The target is Elongin-B: MYVFLTIRRHKTTIFTDAKDSNTLFELKRIVEGILKRPPDKQQMYKDDQLLDHGKTLGECGFTSQTARPQAPATVGLAFRADEAFETLKI

The starting nanobody, numbered sequentially along its chain: EVQLVESGGGLVQTGGSLRLSCTASGSTTSLRIEGWYRQVPGTQYELVAGITLGGYTVYEDSVKGRFTISRDNAKNTLYLQMNSLKPEDTGMYYCAGPLRGGGSYSWGQGTQVTVSS

The predicted pose of the binder on its target:
Amino acid sequence: MYVFLTIRRHKTTIFTDAKDSNTLFELKRIVEGILKRPPDKQQMYKDDQLLDHGKTLGECGFTSQTARPQAPATVGLAFRADEAFETLKI
Amino acid sequence: EVQLVESGGGLVQTGGSLRLSCTASGSTTSLRIEGWYRQVPGTQYELVAGITLGGYTVYEDSVKGRFTISRDNAKNTLYLQMNSLKPEDTGMYYCAGPLRGGGSYSWGQGTQVTVSS
Repeated sequence: MYVFLTIRRHKTTIFTDAKDSNTLFELKRIVEGILKRPPDKQQMYKDDQLLDHGKTLGECGFTSQTARPQAPATVGLAFRADEAFETLKI
Repeated sequence: EVQLVESGGGLVQTGGSLRLSCTASGSTTSLRIEGWYRQVPGTQYELVAGITLGGYTVYEDSVKGRFTISRDNAKNTLYLQMNSLKPEDTGMYYCAGPLRGGGSYSWGQGTQVTVSS
């Protein structure tokens, strides 16, 4: 089942779709190609909850019913500075 | 394999308009979401506008009200209508979107937009 996502950090947005069986790590690879930050410098959020990058999108609660083509779900994104991740802003 | 080809860039005066086109060729079954990105040299790509299969659109704040994204599925063509152009809109514009979901992103070769003051 496909899920439709906006990945947002500050004013930056990435549009993508994925299968609900894909992992968050695979999303981080897409972000790496676009924003040039490796996966280990990224944290992803659903609402305010940090997501485990080893889980599938389905396991994180993204479903084809809630992440629809006409109303994509939002994945929050934060990057790591030297010692800490930045504050999440959507 | 899907190949994306941009066209419609050029030099335009401040306040002018351009219409960018992106045509997908090859297999079209993999694209369900597409966007226009721009890059200022030495920087990361920024999403300018995006459209999903279901017609949901997103625009960067600085282009809202000036740019309109649209898609013609019968022609596998993505459009960006750019009105009221400003010098800060200058950059290389790419159409792009995910290929198989979650694994890779397909990019065009880019079309240059230059807005003179």

Nothing here was measured; every structure and outcome is a computed prediction.

## Mutant 1

The edits are R32→G/Y56→W/G102→N. The binder's R32, in CDR1, contacts target Y2 and F4 and forms a salt bridge with D17. Y56, in CDR2, rests on target F15, Q70 and P72, while G102, in CDR3, shares a backbone hydrogen bond with D17.

According to the prediction, these edits make the binder far worse at holding the target. No reliable pose emerges, so the cause stays open.

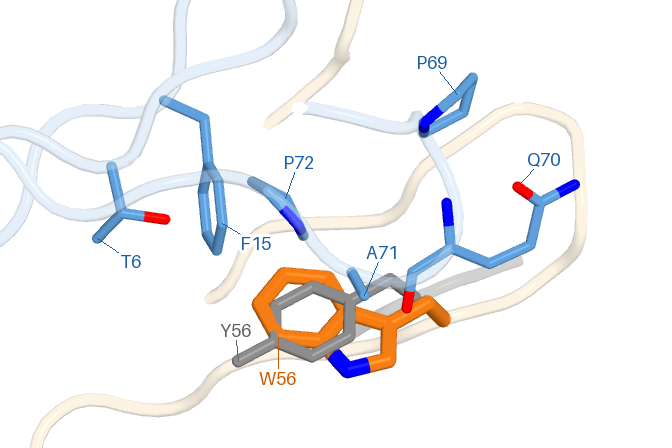
Y56→W near target F15, Q70 and P72, with the old side chain gray, the new one orange and target residues blue. Dashes in these pictures mark polar contacts in a single prediction; the description keeps to bonds found in a majority of the models.

## Mutant 2

Y56→T/Y105→F changes two tyrosines of the starting design. Y56 lies against target F15, Q70 and P72. Y105, in CDR3, contacts target I30 and I34 and hydrogen-bonds to the F15 backbone.

In the model, the pair renders the binder much less sticky, with no convincing placement. Either the lost ring at 56 or the lost hydroxyl at 105 could be responsible.

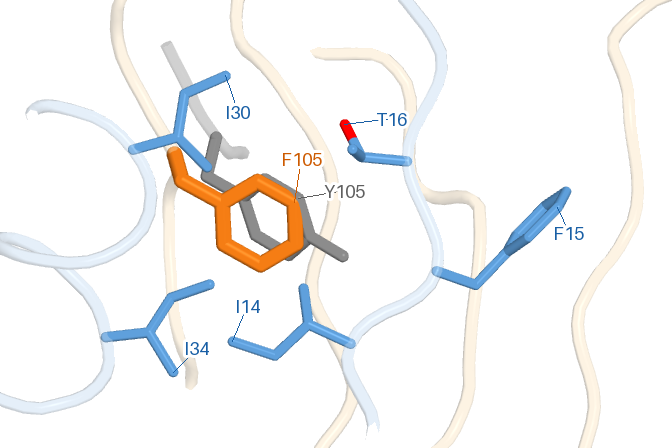
Y105→F beside target F15, I30 and I34.

## Mutant 3

R32→L/G50→V/G54→S again builds on the start. R32 engages target Y2, F4 and D17. In CDR2, G50 grazes target F15, and G54 grazes P69 and Q70.

My guess from the prediction is that this greatly weakens binding. The pose is uncertain, but the glycine sites may have little room for side chains.

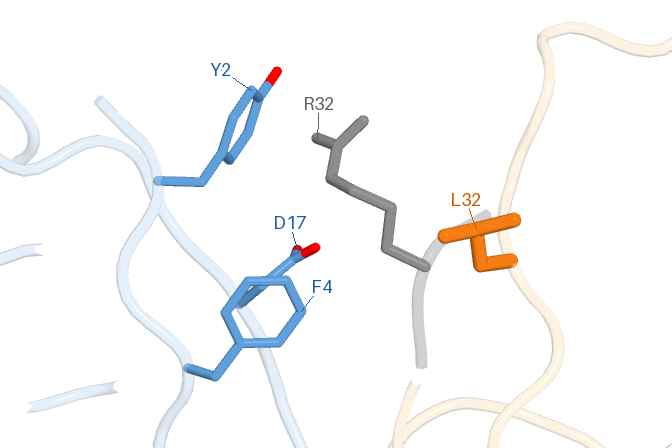
R32→L laid onto the earlier design's pose, near target Y2, F4 and D17.

## Mutant 4

In I33→V/Y105→F, the CDR1 residue I33 starts out against target F15, T16 and D17. Y105 touches target I30 and I34 and bonds to the F15 backbone.

The prediction has this binder holding the target better, making it the best design so far. V33 adds target F4, while F105 gives up the hydrogen bond but keeps both isoleucines and gains T16. The binder's framework Y37 and Y45 also gain contacts around target I34. The hydroxyl looks dispensable here, which casts suspicion on Y56→T in mutant 2.

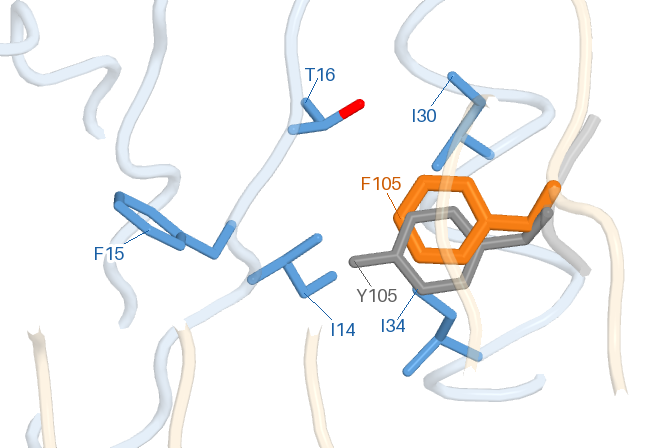
Y105→F among target T16, I30 and I34.

## Mutant 5

P98→Y/G101→Y/F105→H falls entirely in CDR3. P98 sits on target T16 and D17, G101 brushes Y2 and K19, and F105 covers T16, I30 and I34.

As modelled, the binder becomes far less sticky and finds no dependable pose. The tyrosines may crowd the loop, and histidine may be too polar for the target's isoleucines.

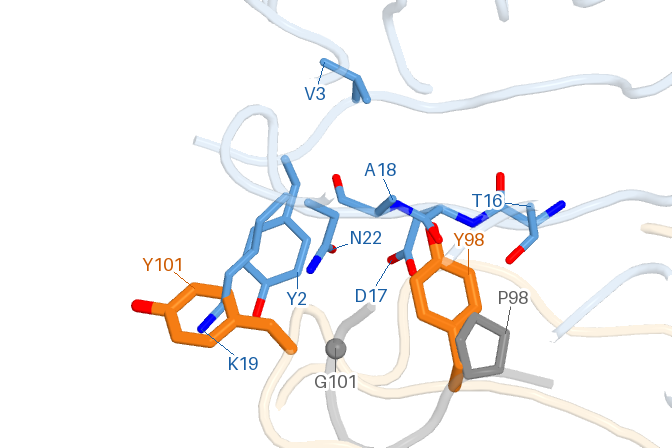
G101→Y and P98→Y laid onto the earlier design's pose, near target Y2, T16, D17 and K19.

## Mutant 6

G102→S/G103→R replaces two CDR3 glycines. G102 lightly touches target D17, A18 and N22, and G103 skims E26 and I30.

I expect from the model that this weakens binding. S102 hydrogen-bonds to target D17 and R103 forms a salt bridge with E26, but the framework contacts gained in mutant 4 disappear. Polar contacts compete with water and may not repay that loss.

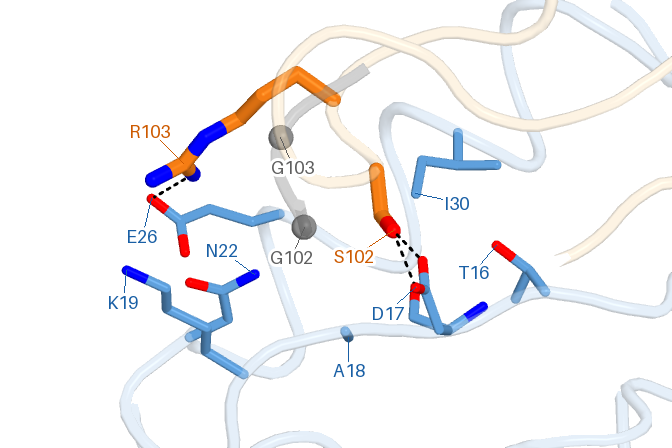
G102→S and G103→R near target D17, N22 and E26.

## Mutant 7

Next is V33→T/Y56→S. V33 nestles against target F4, F15, T16 and D17, and Y56 against F15, Q70 and P72.

According to the prediction, the binder gets worse at holding the target. T33 hydrogen-bonds to target D17 but loses F4, and S56 reaches only P69. Both edits swap nonpolar surface for small polar groups, probably a poor match for the target's phenylalanines.

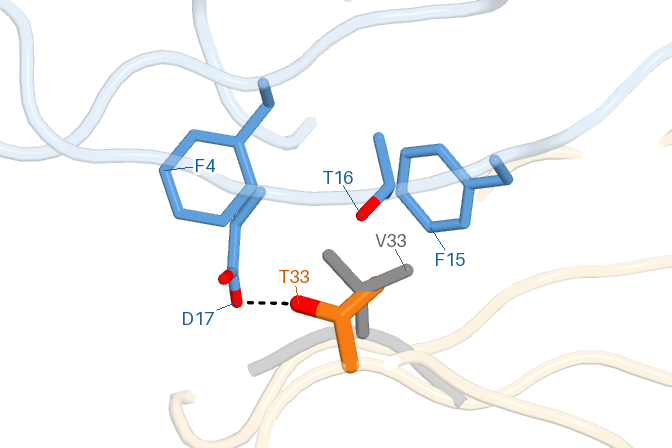
V33→T beside target F4, F15, T16 and D17.

## Mutant 8

E34→M/V58→I alters two neighbours of target F15. The binder's E34, in CDR1, only grazes it, while V58, in CDR2, leans on it.

In the model, the pair renders the binder stickier, and both edits carry forward. The new residues touch F15 much as before. Elsewhere, binder Y56 gains target P69 and F105 gains I14, though some other contacts go. Removing a charge beside an aromatic ring may help, as may the larger isoleucine, but neither is tested alone.

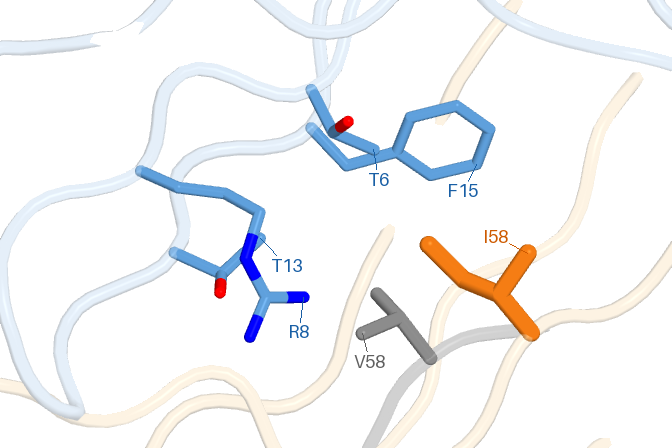
V58→I near target T13 and F15.

## Mutant 9

The edits are V33→M/Y56→H/F105→V. V33 contacts target F4 and F15 through D17, Y56 meets P69 and Q70, and F105 spans I14, T16, I30 and I34.

My reading of the prediction is that binding weakens sharply. The binder shifts, and although M33 and H56 keep the same partners, V105 loses target I14 and T16. Valine is probably too short to bridge the target's strand and helix.

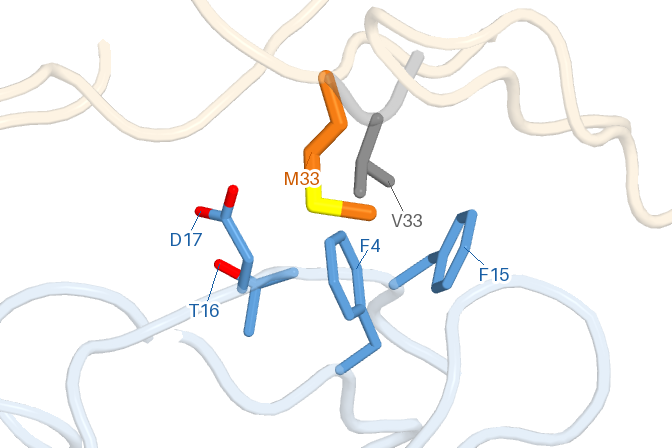
V33→M against target F4, F15, T16 and D17.

## Mutant 10

V33→W/M34→L/T52→F surrounds target F15. V33 also contacts target F4, T16 and D17, M34 just brushes F15, and T52, in CDR2, touches F4, F15 and P69.

The predicted hold on the target is far worse, and no trustworthy pose remains. Two large rings probably overfill a space that suits small branched residues.

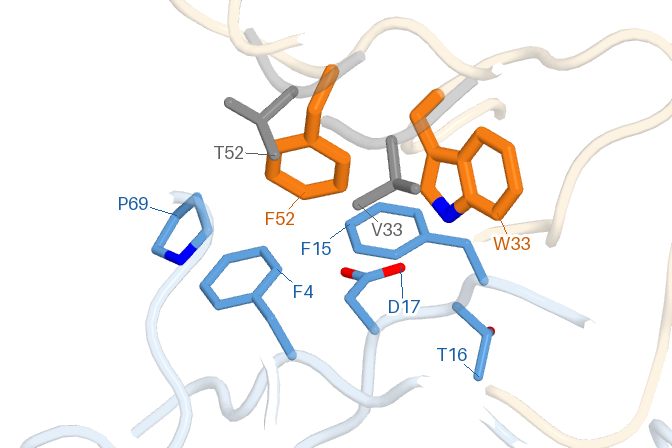
V33→W and T52→F near target F4, F15 and P69.

## Mutant 11

V33→G/F105→D replaces the valine lying on target F4 and F15 through D17, and the ring lying on target I14, T16, I30 and I34.

The modelled binder is much less sticky and has no settled placement. Glycine likely leaves a cavity, while aspartate would bring a charge to a hydrophobic patch.

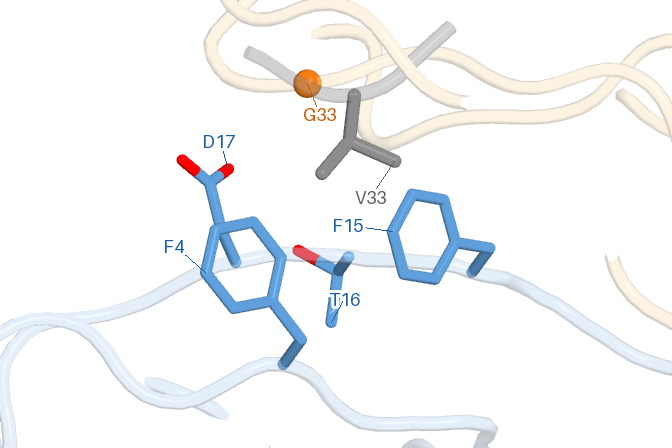
V33→G beside target F4, F15, T16 and D17.

## Mutant 12

G50→M/I51→Y enlarges two CDR2 residues that make only glancing contact with target F15.

My guess, going by the model, is that this weakens binding severely. No reliable pose explains why. As in mutant 3, enlarging G50 could cause crowding, though the tyrosine might instead disturb the nanobody's own fold.

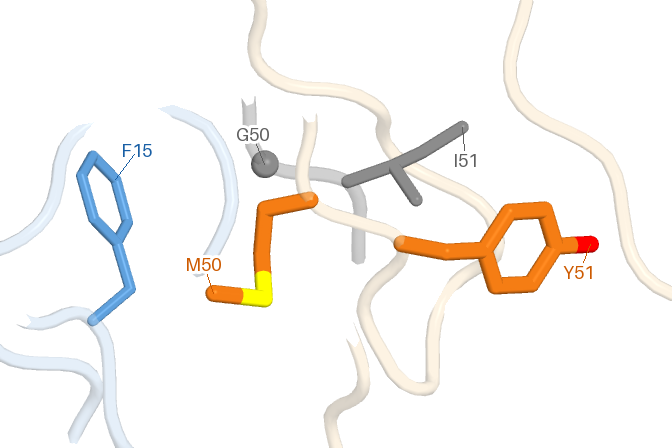
G50→M and I51→Y near target F15.

## Mutant 13

Next comes T52→G/G102→D/F105→I. T52 touches target F4, F15 and P69, G102 pairs with the D17 backbone, and F105 covers I14, T16, I30 and I34.

According to the prediction, the binder holds the target far worse. In a shifted pose, G52 scarcely reaches target F15, D102 has no lasting partner, and I105 retains only I34. Lost packing at both patches is a plausible cause.

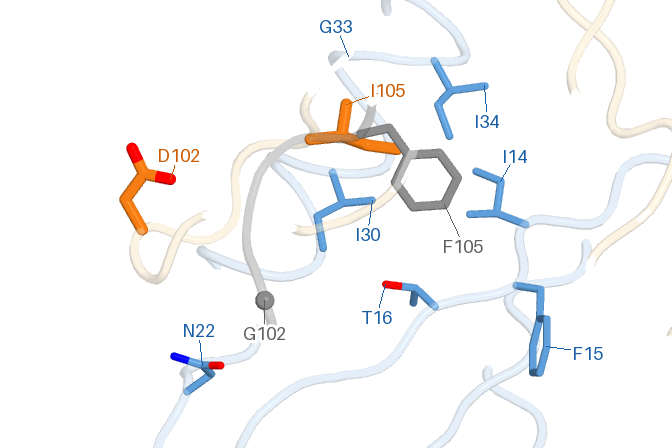
F105→I and G102→D near target T16, N22, I30 and I34.

## Mutant 14

In P98→I/G103→L, the binder's P98 starts out on target T16, and G103 grazes I30.

In the model, the pair leaves the binder about as sticky as before, so it is not kept. L103 settles against target E26 and I30, but I98 makes only faint contact, binder R32 loses target Y2, and F105 loses T16. The gains and losses may cancel.

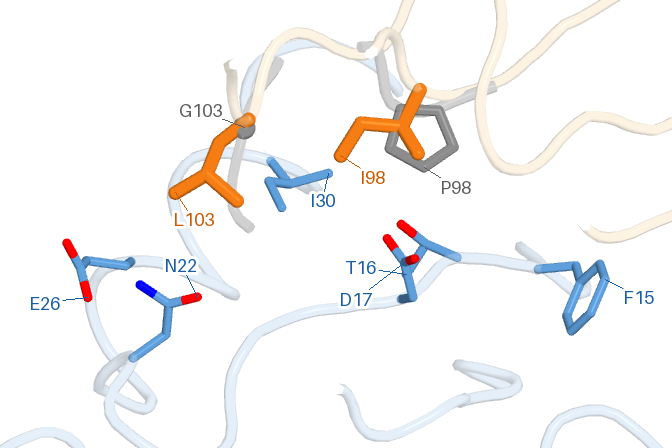
P98→I and G103→L near target T16, E26 and I30.

## Mutant 15

R100→E/G102→S/G103→H changes CDR3 again. R100 has no consistent partner, G102 bonds to the backbone of target D17, and G103 skims I30.

I expect from the prediction that this strengthens binding, and it becomes the best design so far. E100 hydrogen-bonds to target Y2 and H103 rests on E26, while S102 lets go of D17. The new contacts suggest that positions 100 and 103 matter, though neither is isolated.

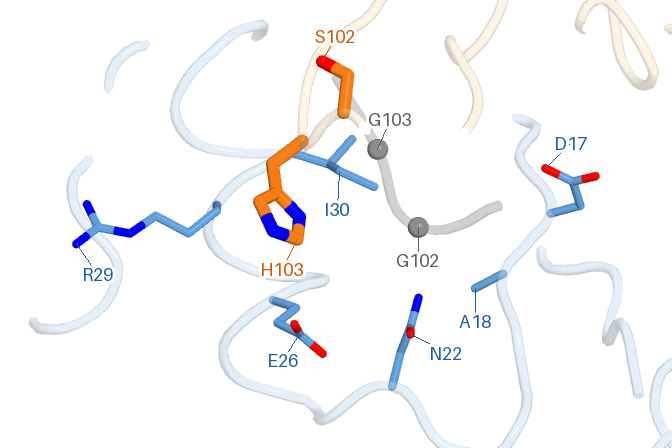
G103→H and G102→S near target D17, N22 and E26.

## Mutant 16

H103→Q/S104→N replaces the histidine resting on target E26 and a CDR3 serine that brushes target I30.

The predicted hold is about the same, and neither edit is kept. Q103 contacts target R29 instead, and N104 has no regular partner. Trading one helix contact for another apparently changes little.

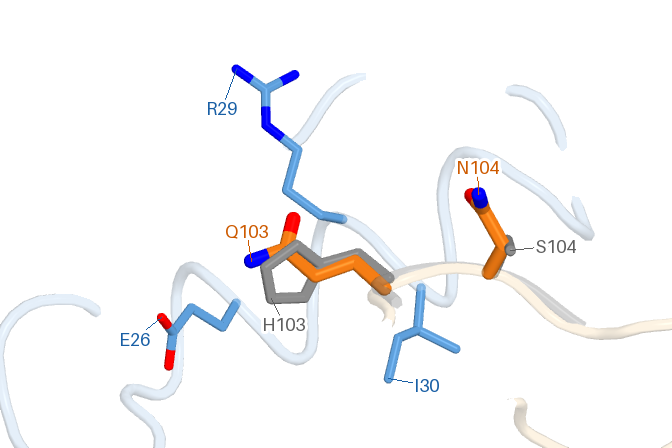
H103→Q and S104→N beside target E26, R29 and I30.

## Mutant 17

The edits are L31→F/R32→I/H103→L. L31, in CDR1, has no stable target contact. R32 hydrogen-bonds to target Y2 and pairs with D17, and H103 touches E26.

In the model, these edits render the binder stickier, and they are kept. I32 lies against target Y2, F4 and D17, L103 spreads over N22, E26 and I30, and F31 stays unengaged. Broader packing seems to outweigh the lost salt bridge, so that loss alone is unlikely to explain mutants 1 and 3.

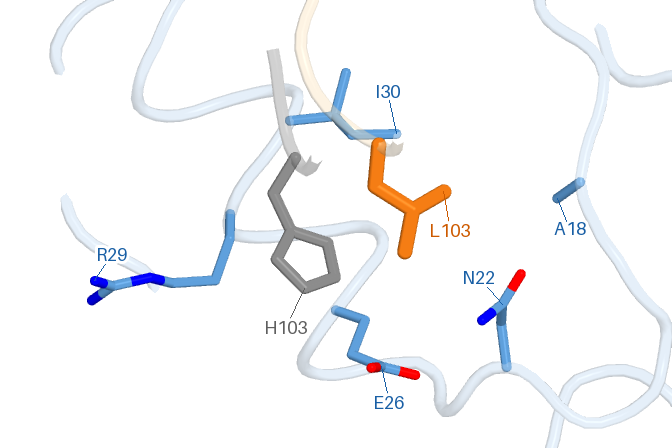
H103→L near target N22, E26 and I30.

## What the predictions favor

The best design overall is mutant 17, which includes the edits retained from mutants 4, 8 and 15 and is predicted to bind far better than the start: EVQLVESGGGLVQTGGSLRLSCTASGSTTSFIVMGWYRQVPGTQYELVAGITLGGYTIYEDSVKGRFTISRDNAKNTLYLQMNSLKPEDTGMYYCAGPLEGSLSFSWGQGTQVTVSS

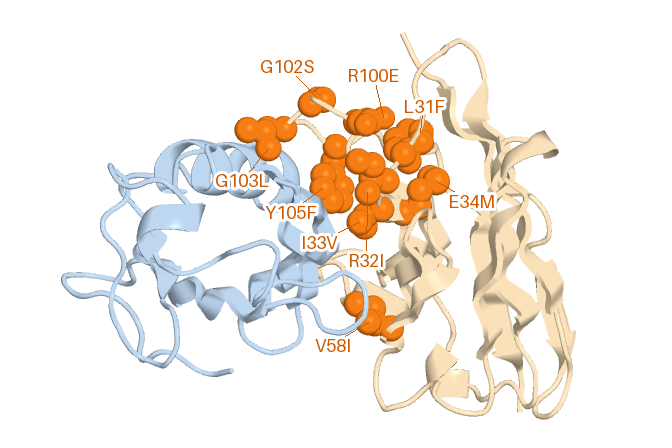
The final complex, with the target pale blue, the binder pale orange and side chains that differ from the start as orange spheres.

The predictions favor closely fitted hydrophobic packing on two patches. Around target F4 and F15, they prefer branched residues of modest size at binder positions 32, 33, 52 and 58 (isoleucine, valine, threonine and isoleucine), with Y56 against the target's P69 and Q70.

At the target's helix, they favor binder F105, whose ring links target I30 and I34 to the neighbouring strand, supported by binder L103 and W107. Hydrogen bonds complete the fit, from binder E100 to target Y2 and from framework Y37 to the backbone of target F15.

They argue against bulk at binder positions 50 to 52, a small polar residue at 56, a tiny, polar or large residue at 33, and loss of the six-membered ring at 105. Extra polar contacts bring no assured gain when packing is sacrificed. Every mutant combines edits, so these preferences for single positions remain inferences.